The target is a Rhizobium transcriptional regulator with an XRE-family helix-turn-helix domain, possibly represented here by a single domain: MSISLSNLDKSNAQPIPPVNAAAVLRTARETIGYSVDDLAVTCGLLVAEIEEVESGEDTDSAKIKRIAAALQLPLTSLGLE

The starting design is a 72-residue minibinder: SIFEKFERIRKILEKVENEEELRKASEEFGKIVREVDKINDPEAEELAEEHAKLFHKTLEKLRAAKARAANN

This is the structural model for those sequences.
């Protein structure tokens, strides 16, 4: 009977931090010529919320995905697949 | 219901003719997004993402039409 209980780091299910997501999102927005206000309109978010995501201050994955959706940017471009 | 609120937004988007109207629709969308953030339901978030895509397509359509009119 196995009673191994100190299996410390066997789960890699934790999300990969979106360390590059902020830069990718900002670049994508700028590439299509959207202002921060334009993106806020398409996401139903505040300008301040967009700015916090693009600065890396807000790493909420739901906001990141919604912004990517608004930019029609596939999640593979963010490294979140 | 959250689904009915999103359906109302979609119908509004089908009828917007300019960016001013789109911004007004976006204010209503933002209120719905606040509800989505509170209920933490994956299906509701997916609806928010789908409607963000719809807002994008609508904005692009409006800008393309405006650019075409400005050249006349």
């Amino acid at each position: 009977m196995s009673i191994s209980l100190s299996n410390l780091d066997k789960s890699n299910a934790q999300p990969i931090p979106p360390v590059n997501a902020a830069a990718v999102l900002r670049t994508a927005r700028e590439t299509i010529g959207y202002s921060v206000d334009d993106l806020a309109v398409t996401c139903g978010l505040l300008v301040a919320e967009i700015e916090e995501v693009e600065s890396g201050e807000d790493t909420d994955s739901a906001k990141i995905k919604r912004i990517a959706a608004a930019l029609q940017l596939p999640l593979t471009s963010l490294g979140l697949e | 219901s959250i689904f009915e609120k999103f359906e109302r937004i979609r119908k509004i988007l089908e009828k917007v003719e300019n960016e001013e109207e789109l911004r007004k629709a976006s204010e209503e969308f933002g209120k719905i997004v606040r509800e989505v953030d509170k209920i933490n339901d994956p299906e509701a978030e997916e609806l928010a993402e789908e409607h963000a895509k719809l807002f994008h397509k609508t904005l692009e359509k409006l800008r393309a039409a405006k650019a075409r009119a400005a050249n006349n």

The site is mostly helical. Binder helix 2 lies along target Val41, Cys43 and Gly44 and reaches target Arg66. Binder helix 3 covers target Tyr34, Thr42, Ala69 and Ala70, and target Asp37 and Asp38 offer salt bridges. All structures and outcomes described here are computed, and none has been measured.

## Step 1: Ser26Leu/Arg34His

Binder Ser26 rests against target Val41 and hydrogen-bonds to its backbone, while binder Arg34 pairs with target Glu49. Replacing both is predicted to be severely damaging. No reliable pose emerges, so the contacts cannot explain the loss, although leucine has no hydroxyl to make serine's bond.

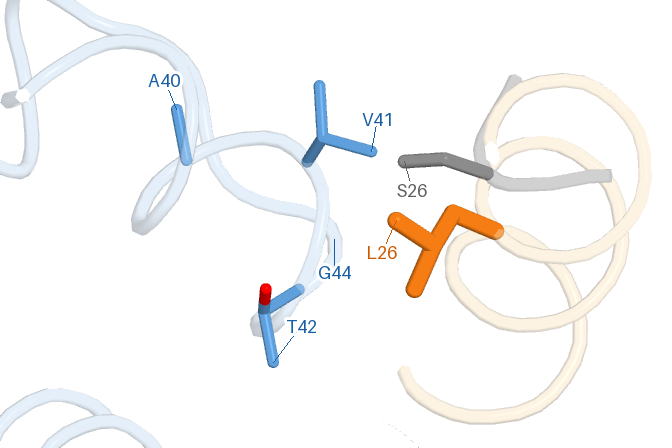
Binder Ser26Leu, with the old side chain gray and the new one orange, beside target Val41, Thr42 and Gly44 in blue. In every panel, a dashed line is a polar contact in that particular model; the text counts only contacts that most of the models share.

## Step 2: Glu49Lys/His56Ile

Binder Glu49 touches target Lys65 and Ala69. Binder His56 hydrogen-bonds to target Tyr34 and the Ala70 backbone. The calculation strongly disfavors the pair. Isoleucine meets target Tyr34 and Thr42 without either bond, and lysine keeps only target Ala69. Lost hydrogen bonds and a positive charge near target Lys65 may both contribute.

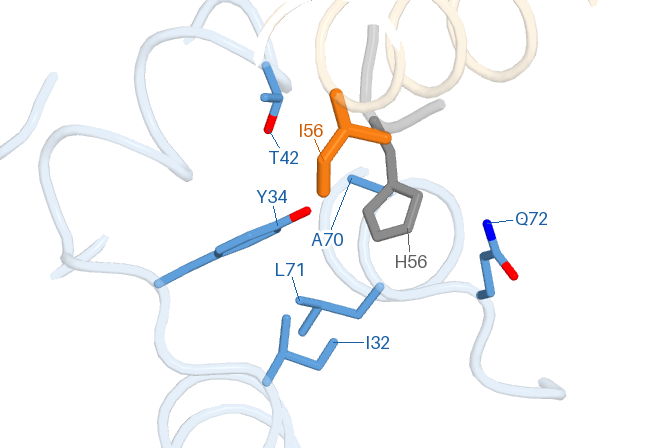
Binder His56Ile among target Tyr34, Thr42, Ala70 and Gln72.

## Step 3: Ala48Trp/Arg63Phe

On binder helix 3, Ala48 only grazes target Arg66, and Arg63 forms a salt bridge with target Asp38. The result is a large predicted loss. Tryptophan reaches target Arg66 and Ala69, but binder Glu49, Ala52 and Lys53 lose packing against the target's alanines, as though the ring props the helix away. Phenylalanine finds no lasting partner.

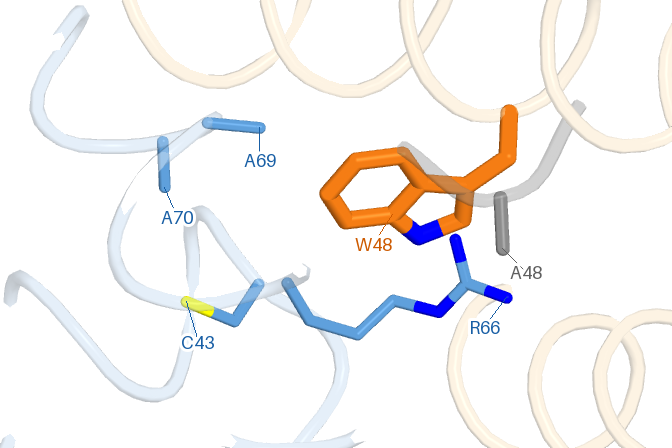
Binder Ala48Trp beside target Arg66, Ala69 and Ala70.

## Step 4: Phe29His/Arg63Trp

Binder Phe29 covers target Cys43 and Gly44, and binder Arg63 pairs with target Asp38. These edits are heavily disfavored. Histidine makes only glancing contact, probably because a smaller, polar ring covers this patch poorly. Tryptophan lies against target Tyr34 and Asp38 but cannot replace the charge pairing.

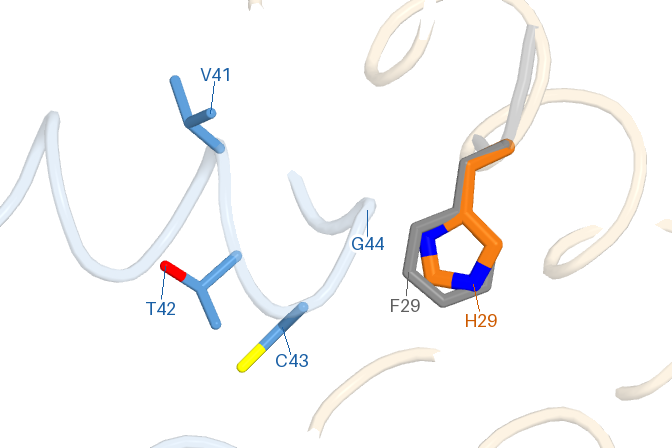
Binder Phe29His with target Val41, Thr42, Cys43 and Gly44.

## Step 5: Val33Leu/Lys57Tyr

Binder Val33 touches target Arg66, while binder Lys57 brushes target Gln72. The pair is predicted to be advantageous, and both edits enter the working design. Leucine keeps target Arg66 and also reaches Gly44, whereas tyrosine still only brushes Gln72. The longer aliphatic reach is a plausible explanation, though neither edit is tested alone.

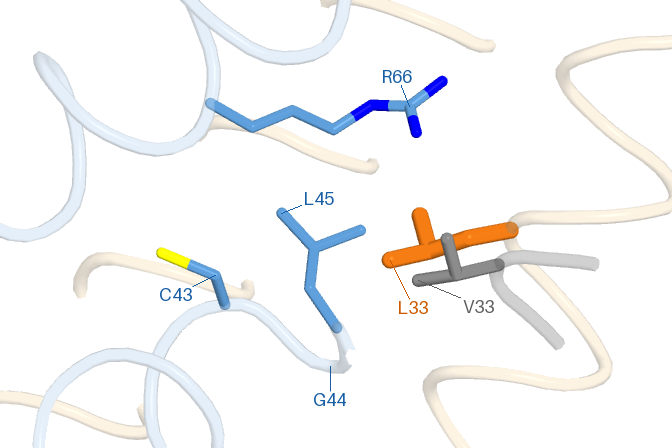
Binder Val33Leu near target Cys43, Gly44 and Arg66.

## Step 6: Asp37Asn/Leu59Ile

Binder Asp37 forms a salt bridge with target Arg66, and binder Leu59 sits against target Tyr34 and Thr42. Relative to the new working design, the predicted loss is large. Asparagine retains a hydrogen bond to the arginine, and isoleucine shifts to target Asp38 and Val41. Binder Phe29 and Leu33 also leave target Gly44, suggesting that both charge pairing and fit suffer.

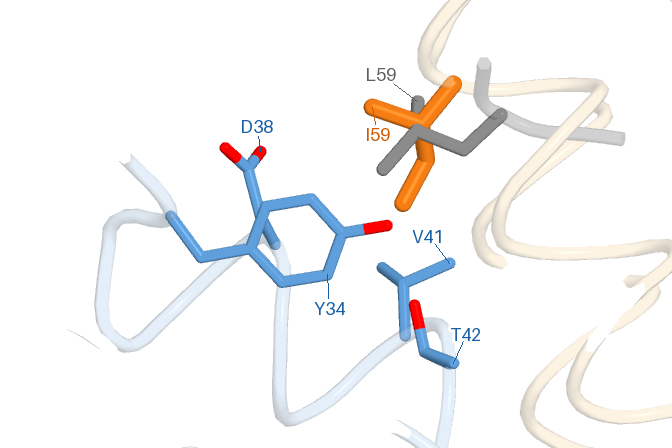
Binder Leu59Ile among target Tyr34, Asp38, Val41 and Thr42.

## Step 7: Leu33Gln/Ile39Arg

Binder Leu33 spans target Gly44 and Arg66, while binder Ile39 has no consistent target contact. The calculation disfavors the change. Glutamine hydrogen-bonds to target Arg66 and the Cys43 backbone, and the new arginine stays unengaged. Binder Glu45 and Glu49 lose their contacts with target Arg66, which may outweigh the new bonds.

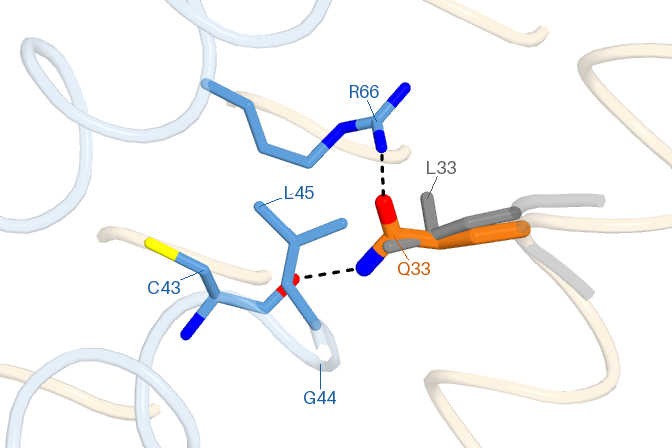
Binder Leu33Gln beside target Cys43, Gly44 and Arg66.

## Step 8: Ala52Tyr/Tyr57Arg

Binder Ala52 sits against target Ala70, and binder Tyr57 skims target Gln72. This combination is predicted to be very damaging. The new tyrosine touches target Thr42, Cys43, Ala69 and Ala70 and hydrogen-bonds to Arg66, while the new arginine has no stable partner. Binder Phe29 and Leu33 come off target Gly44, so the added bulk probably disturbs the seating of helix 2.

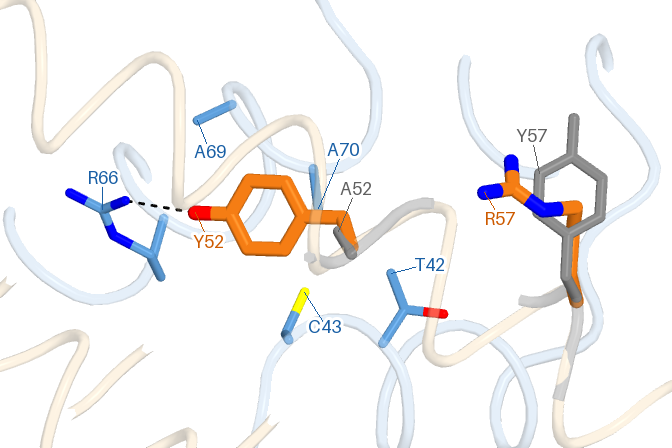
Binder Ala52Tyr/Tyr57Arg, with the old binder superimposed on the new pose, near target Thr42, Arg66 and Ala70.

## Step 9: Phe55Ser/His56Tyr

Binder Phe55 contacts target Thr42, and binder His56 bonds to target Tyr34 and the Ala70 backbone. A predicted loss follows. Serine still touches the threonine, and tyrosine leans on target Tyr34, but both of histidine's hydrogen bonds disappear. Their absence, or the smaller nonpolar surface at binder position 55, could be responsible.

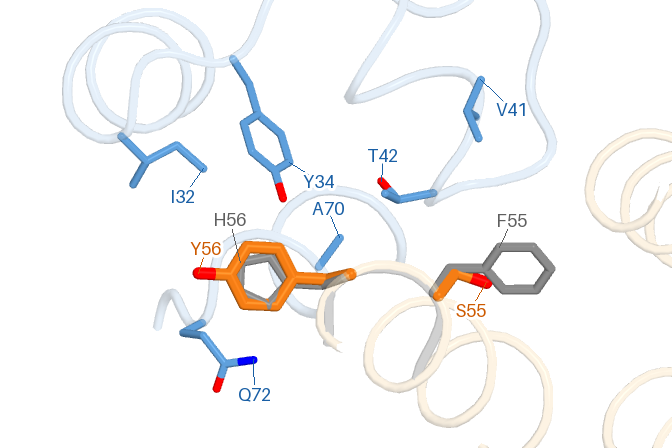
Binder Phe55Ser/His56Tyr with target Tyr34, Thr42 and Ala70.

## Step 10: Ser26Gly/Phe29Leu

Binder Ser26 bonds to the target Val41 backbone, and binder Phe29, a turn away, covers target Cys43 and Gly44. Shrinking both is strongly disfavored by the calculation. Neither replacement does more than graze the target, and binder Leu22 loses its packing against target Val41. Helix 2 seems to need the hydroxyl, the ring or both.

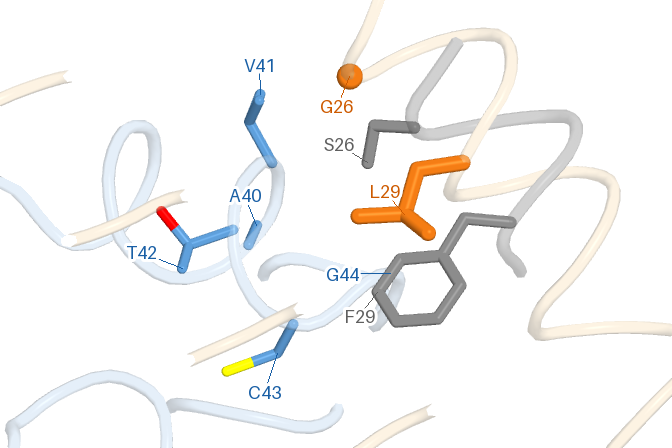
Binder Ser26Gly/Phe29Leu along target Ala40 through Gly44.

## Step 11: Ser26Met/Asp37Arg

These edits replace the binder serine bonded to target Val41 and the binder aspartate paired with target Arg66. The predicted damage is severe. The pose is too uncertain to read contacts from, although crowding by methionine and repulsion between the arginines are both chemically plausible.

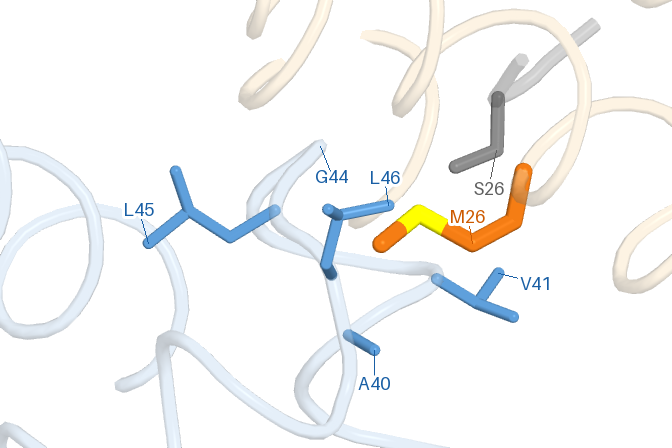
Binder Ser26Met with target Ala40, Val41 and Gly44.

## Step 12: Leu33Tyr/Glu60Arg

Binder Leu33 touches target Gly44 and Arg66, and binder Glu60 hydrogen-bonds to target Tyr34. The pair is disfavored. Tyrosine trades target Gly44 for Leu45, while arginine lies along target Tyr34 and bonds to the Ile32 backbone. Binder Arg34 gains a salt bridge to target Glu49, but binder Asp37 loses its bridge to target Arg66, perhaps a poor exchange.

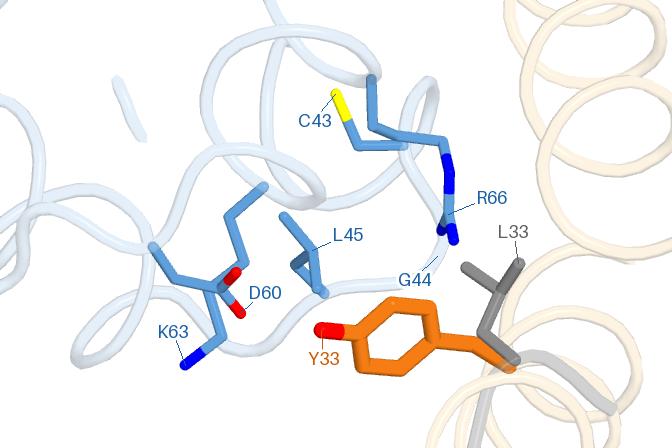
Binder Leu33Tyr near target Gly44, Leu45 and Arg66.

## Step 13: Leu33Trp/Leu59Met

Binder Leu33 rests on target Gly44 and Arg66, and binder Leu59 on target Tyr34 and Thr42. Replacing both brings a large predicted loss. Tryptophan contacts target Leu45, Lys63 and Arg66, and methionine contacts target Tyr34, Asp38 and Val41. That wider reach apparently fails to repay the packing given up and the lost bridge from binder Glu45 to target Arg66.

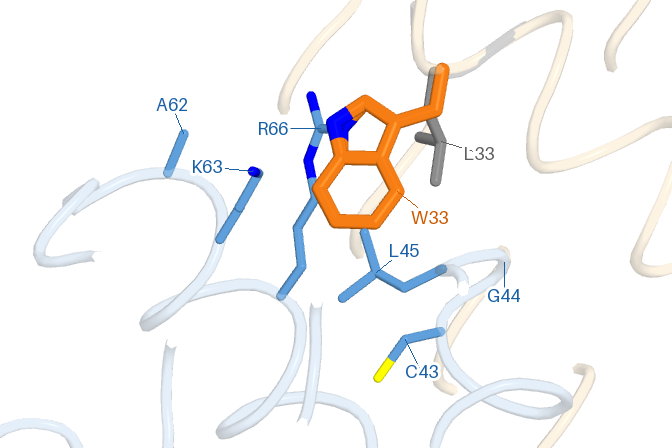
Binder Leu33Trp among target Leu45, Lys63 and Arg66.

## Step 14: Lys53Ile/Glu60Gln

Binder Lys53 lies against target Ala69, and binder Glu60 hydrogen-bonds to target Tyr34. The calculation favors this pair, and both edits join the working design. Each replacement keeps its predecessor's contact, and binder His56 adds packing against target Tyr34. Isoleucine may suit an alanine methyl better than lysine does, but the contacts change little and cannot apportion the gain.

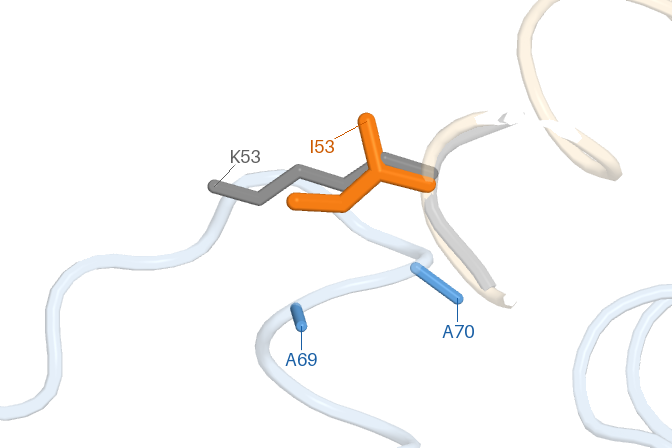
Binder Lys53Ile beside target Ala69 and Ala70.

## Step 15: Leu22Ile/Phe55Trp

Binder Leu22 contacts target Val41, and binder Phe55 contacts target Thr42. Against the updated working design, these edits are predicted to be highly damaging. Tryptophan extends onto target Val41, isoleucine nearly loses it, and binder Ser26 no longer bonds to its backbone. The fit around this valine appears sensitive to shape, and a new bridge from binder Arg23 to target Asp38 does not rescue it.

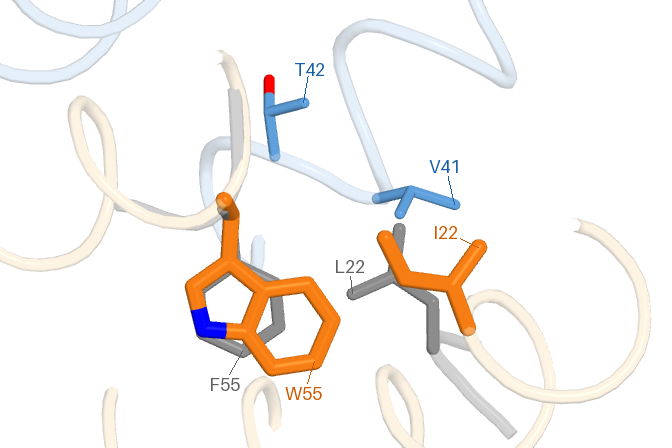
Binder Leu22Ile/Phe55Trp with target Val41 and Thr42.

## Step 16: Leu33Gln/Arg63Ala

Binder Leu33 now rests on target Gly44, and binder Arg63 still pairs with target Asp38. The change is strongly disfavored. Glutamine bonds to target Arg66 and the backbone of Cys43 and Gly44, while alanine makes no sustained contact. The loss exceeds that with glutamine in step 7, which points toward the missing salt bridge, although the backgrounds differ.

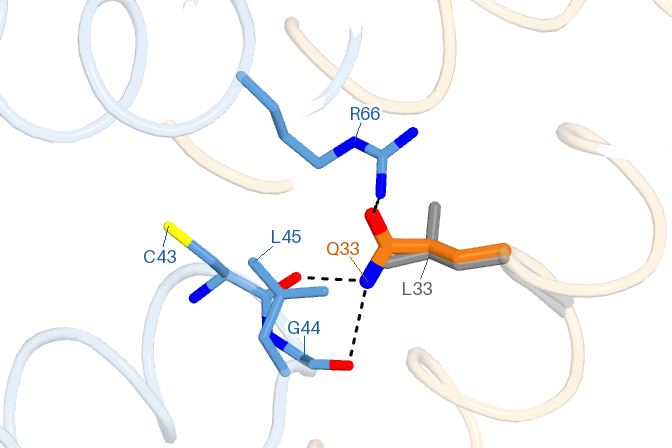
Binder Leu33Gln with target Cys43, Gly44, Leu45 and Arg66.

## Step 17: Ser26Asp/Tyr57Thr

Binder Ser26 bonds to the target Val41 backbone, and binder Tyr57 now both touches and hydrogen-bonds to target Gln72. The outcome is a large predicted loss. Aspartate stays against the valine but bonds to the target Gly44 backbone instead, and threonine scarcely reaches Gln72. Placing a charge here may be costly, as may surrendering the original bonds.

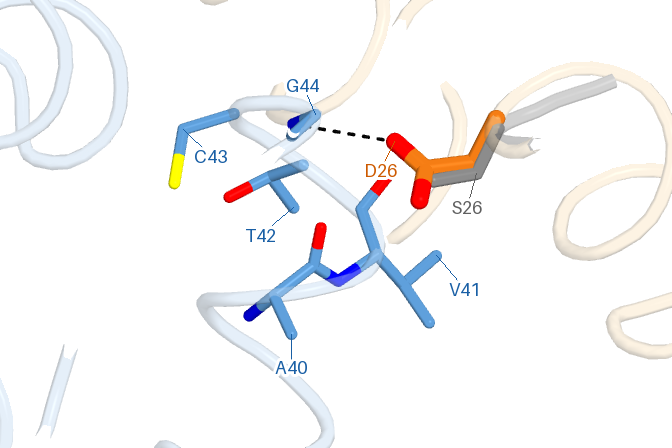
Binder Ser26Asp near target Val41, Cys43 and Gly44.

## Step 18: Leu33Tyr/Glu49Tyr

Binder Leu33 contacts target Gly44, and binder Glu49 lies across target Lys65, Arg66 and Ala69. The calculation heavily disfavors the two tyrosines. Binder Tyr33 moves onto target Arg66, binder Tyr49 keeps only target Ala69, and binder Glu45 loses its salt bridge. As with the earlier aromatics at position 33, disruption around target Arg66 is a likely contributor.

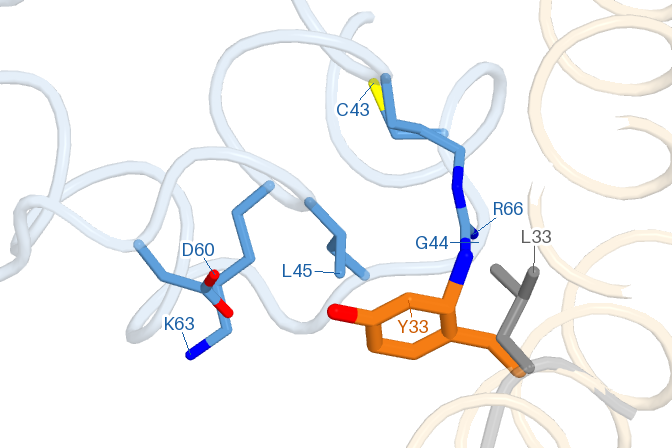
Binder Leu33Tyr beside target Gly44, Lys63 and Arg66.

## The final design and what the target wants

The best design is the one from step 14, carrying Val33Leu/Lys53Ile/Lys57Tyr/Glu60Gln. It is a predicted gain over the start, with a confidently modelled interface.

Its sequence is: SIFEKFERIRKILEKVENEEELRKASEEFGKILREVDKINDPEAEELAEEHAILFHYTLQKLRAAKARAANN

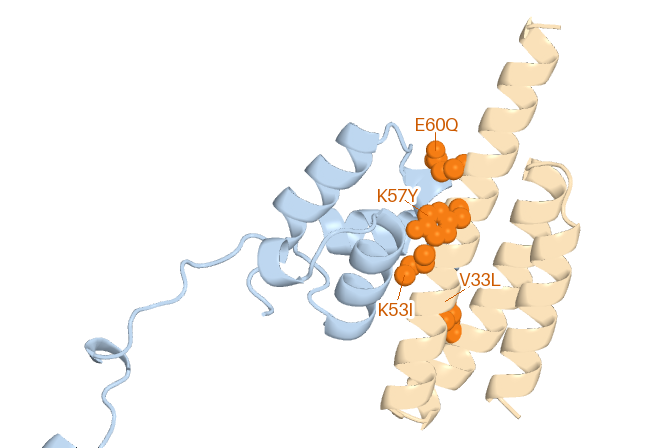
The final complex, with the target pale blue, the binder pale orange and side chains that differ from the start as orange spheres.

Because the edits come in pairs, preferences at single positions are inferences. On binder helix 2, the predictions favor Leu22 and a small hydrogen-bonding Ser26 at target Val41, with Phe29 and a medium-sized aliphatic Leu33 over target Cys43 and Gly44.

On binder helix 3, they favor a small Ala52, nonpolar Phe55 and Leu59 against target Thr42 and Tyr34, and His56 linking target Tyr34 to the Ala70 backbone. Binder Ile53 supplies a nonpolar contact for target Ala69, while binder Tyr57 and Gln60 offer neutral hydrogen bonds to target Gln72 and Tyr34. Complementary charges complete the modelled interface: binder Arg23 and Arg63 meet target Asp37 and Asp38, and binder Asp37 and Glu45 meet target Arg66.

The predictions disfavor designs that replace binder Ser26 or His56, remove the charge from binder Asp37 or Arg63, put large rings at binder positions 33, 48, 49 or 52, or make position 33 polar. Added contacts generally fail to help here when they displace the existing backbone hydrogen bonds, salt bridges or close packing.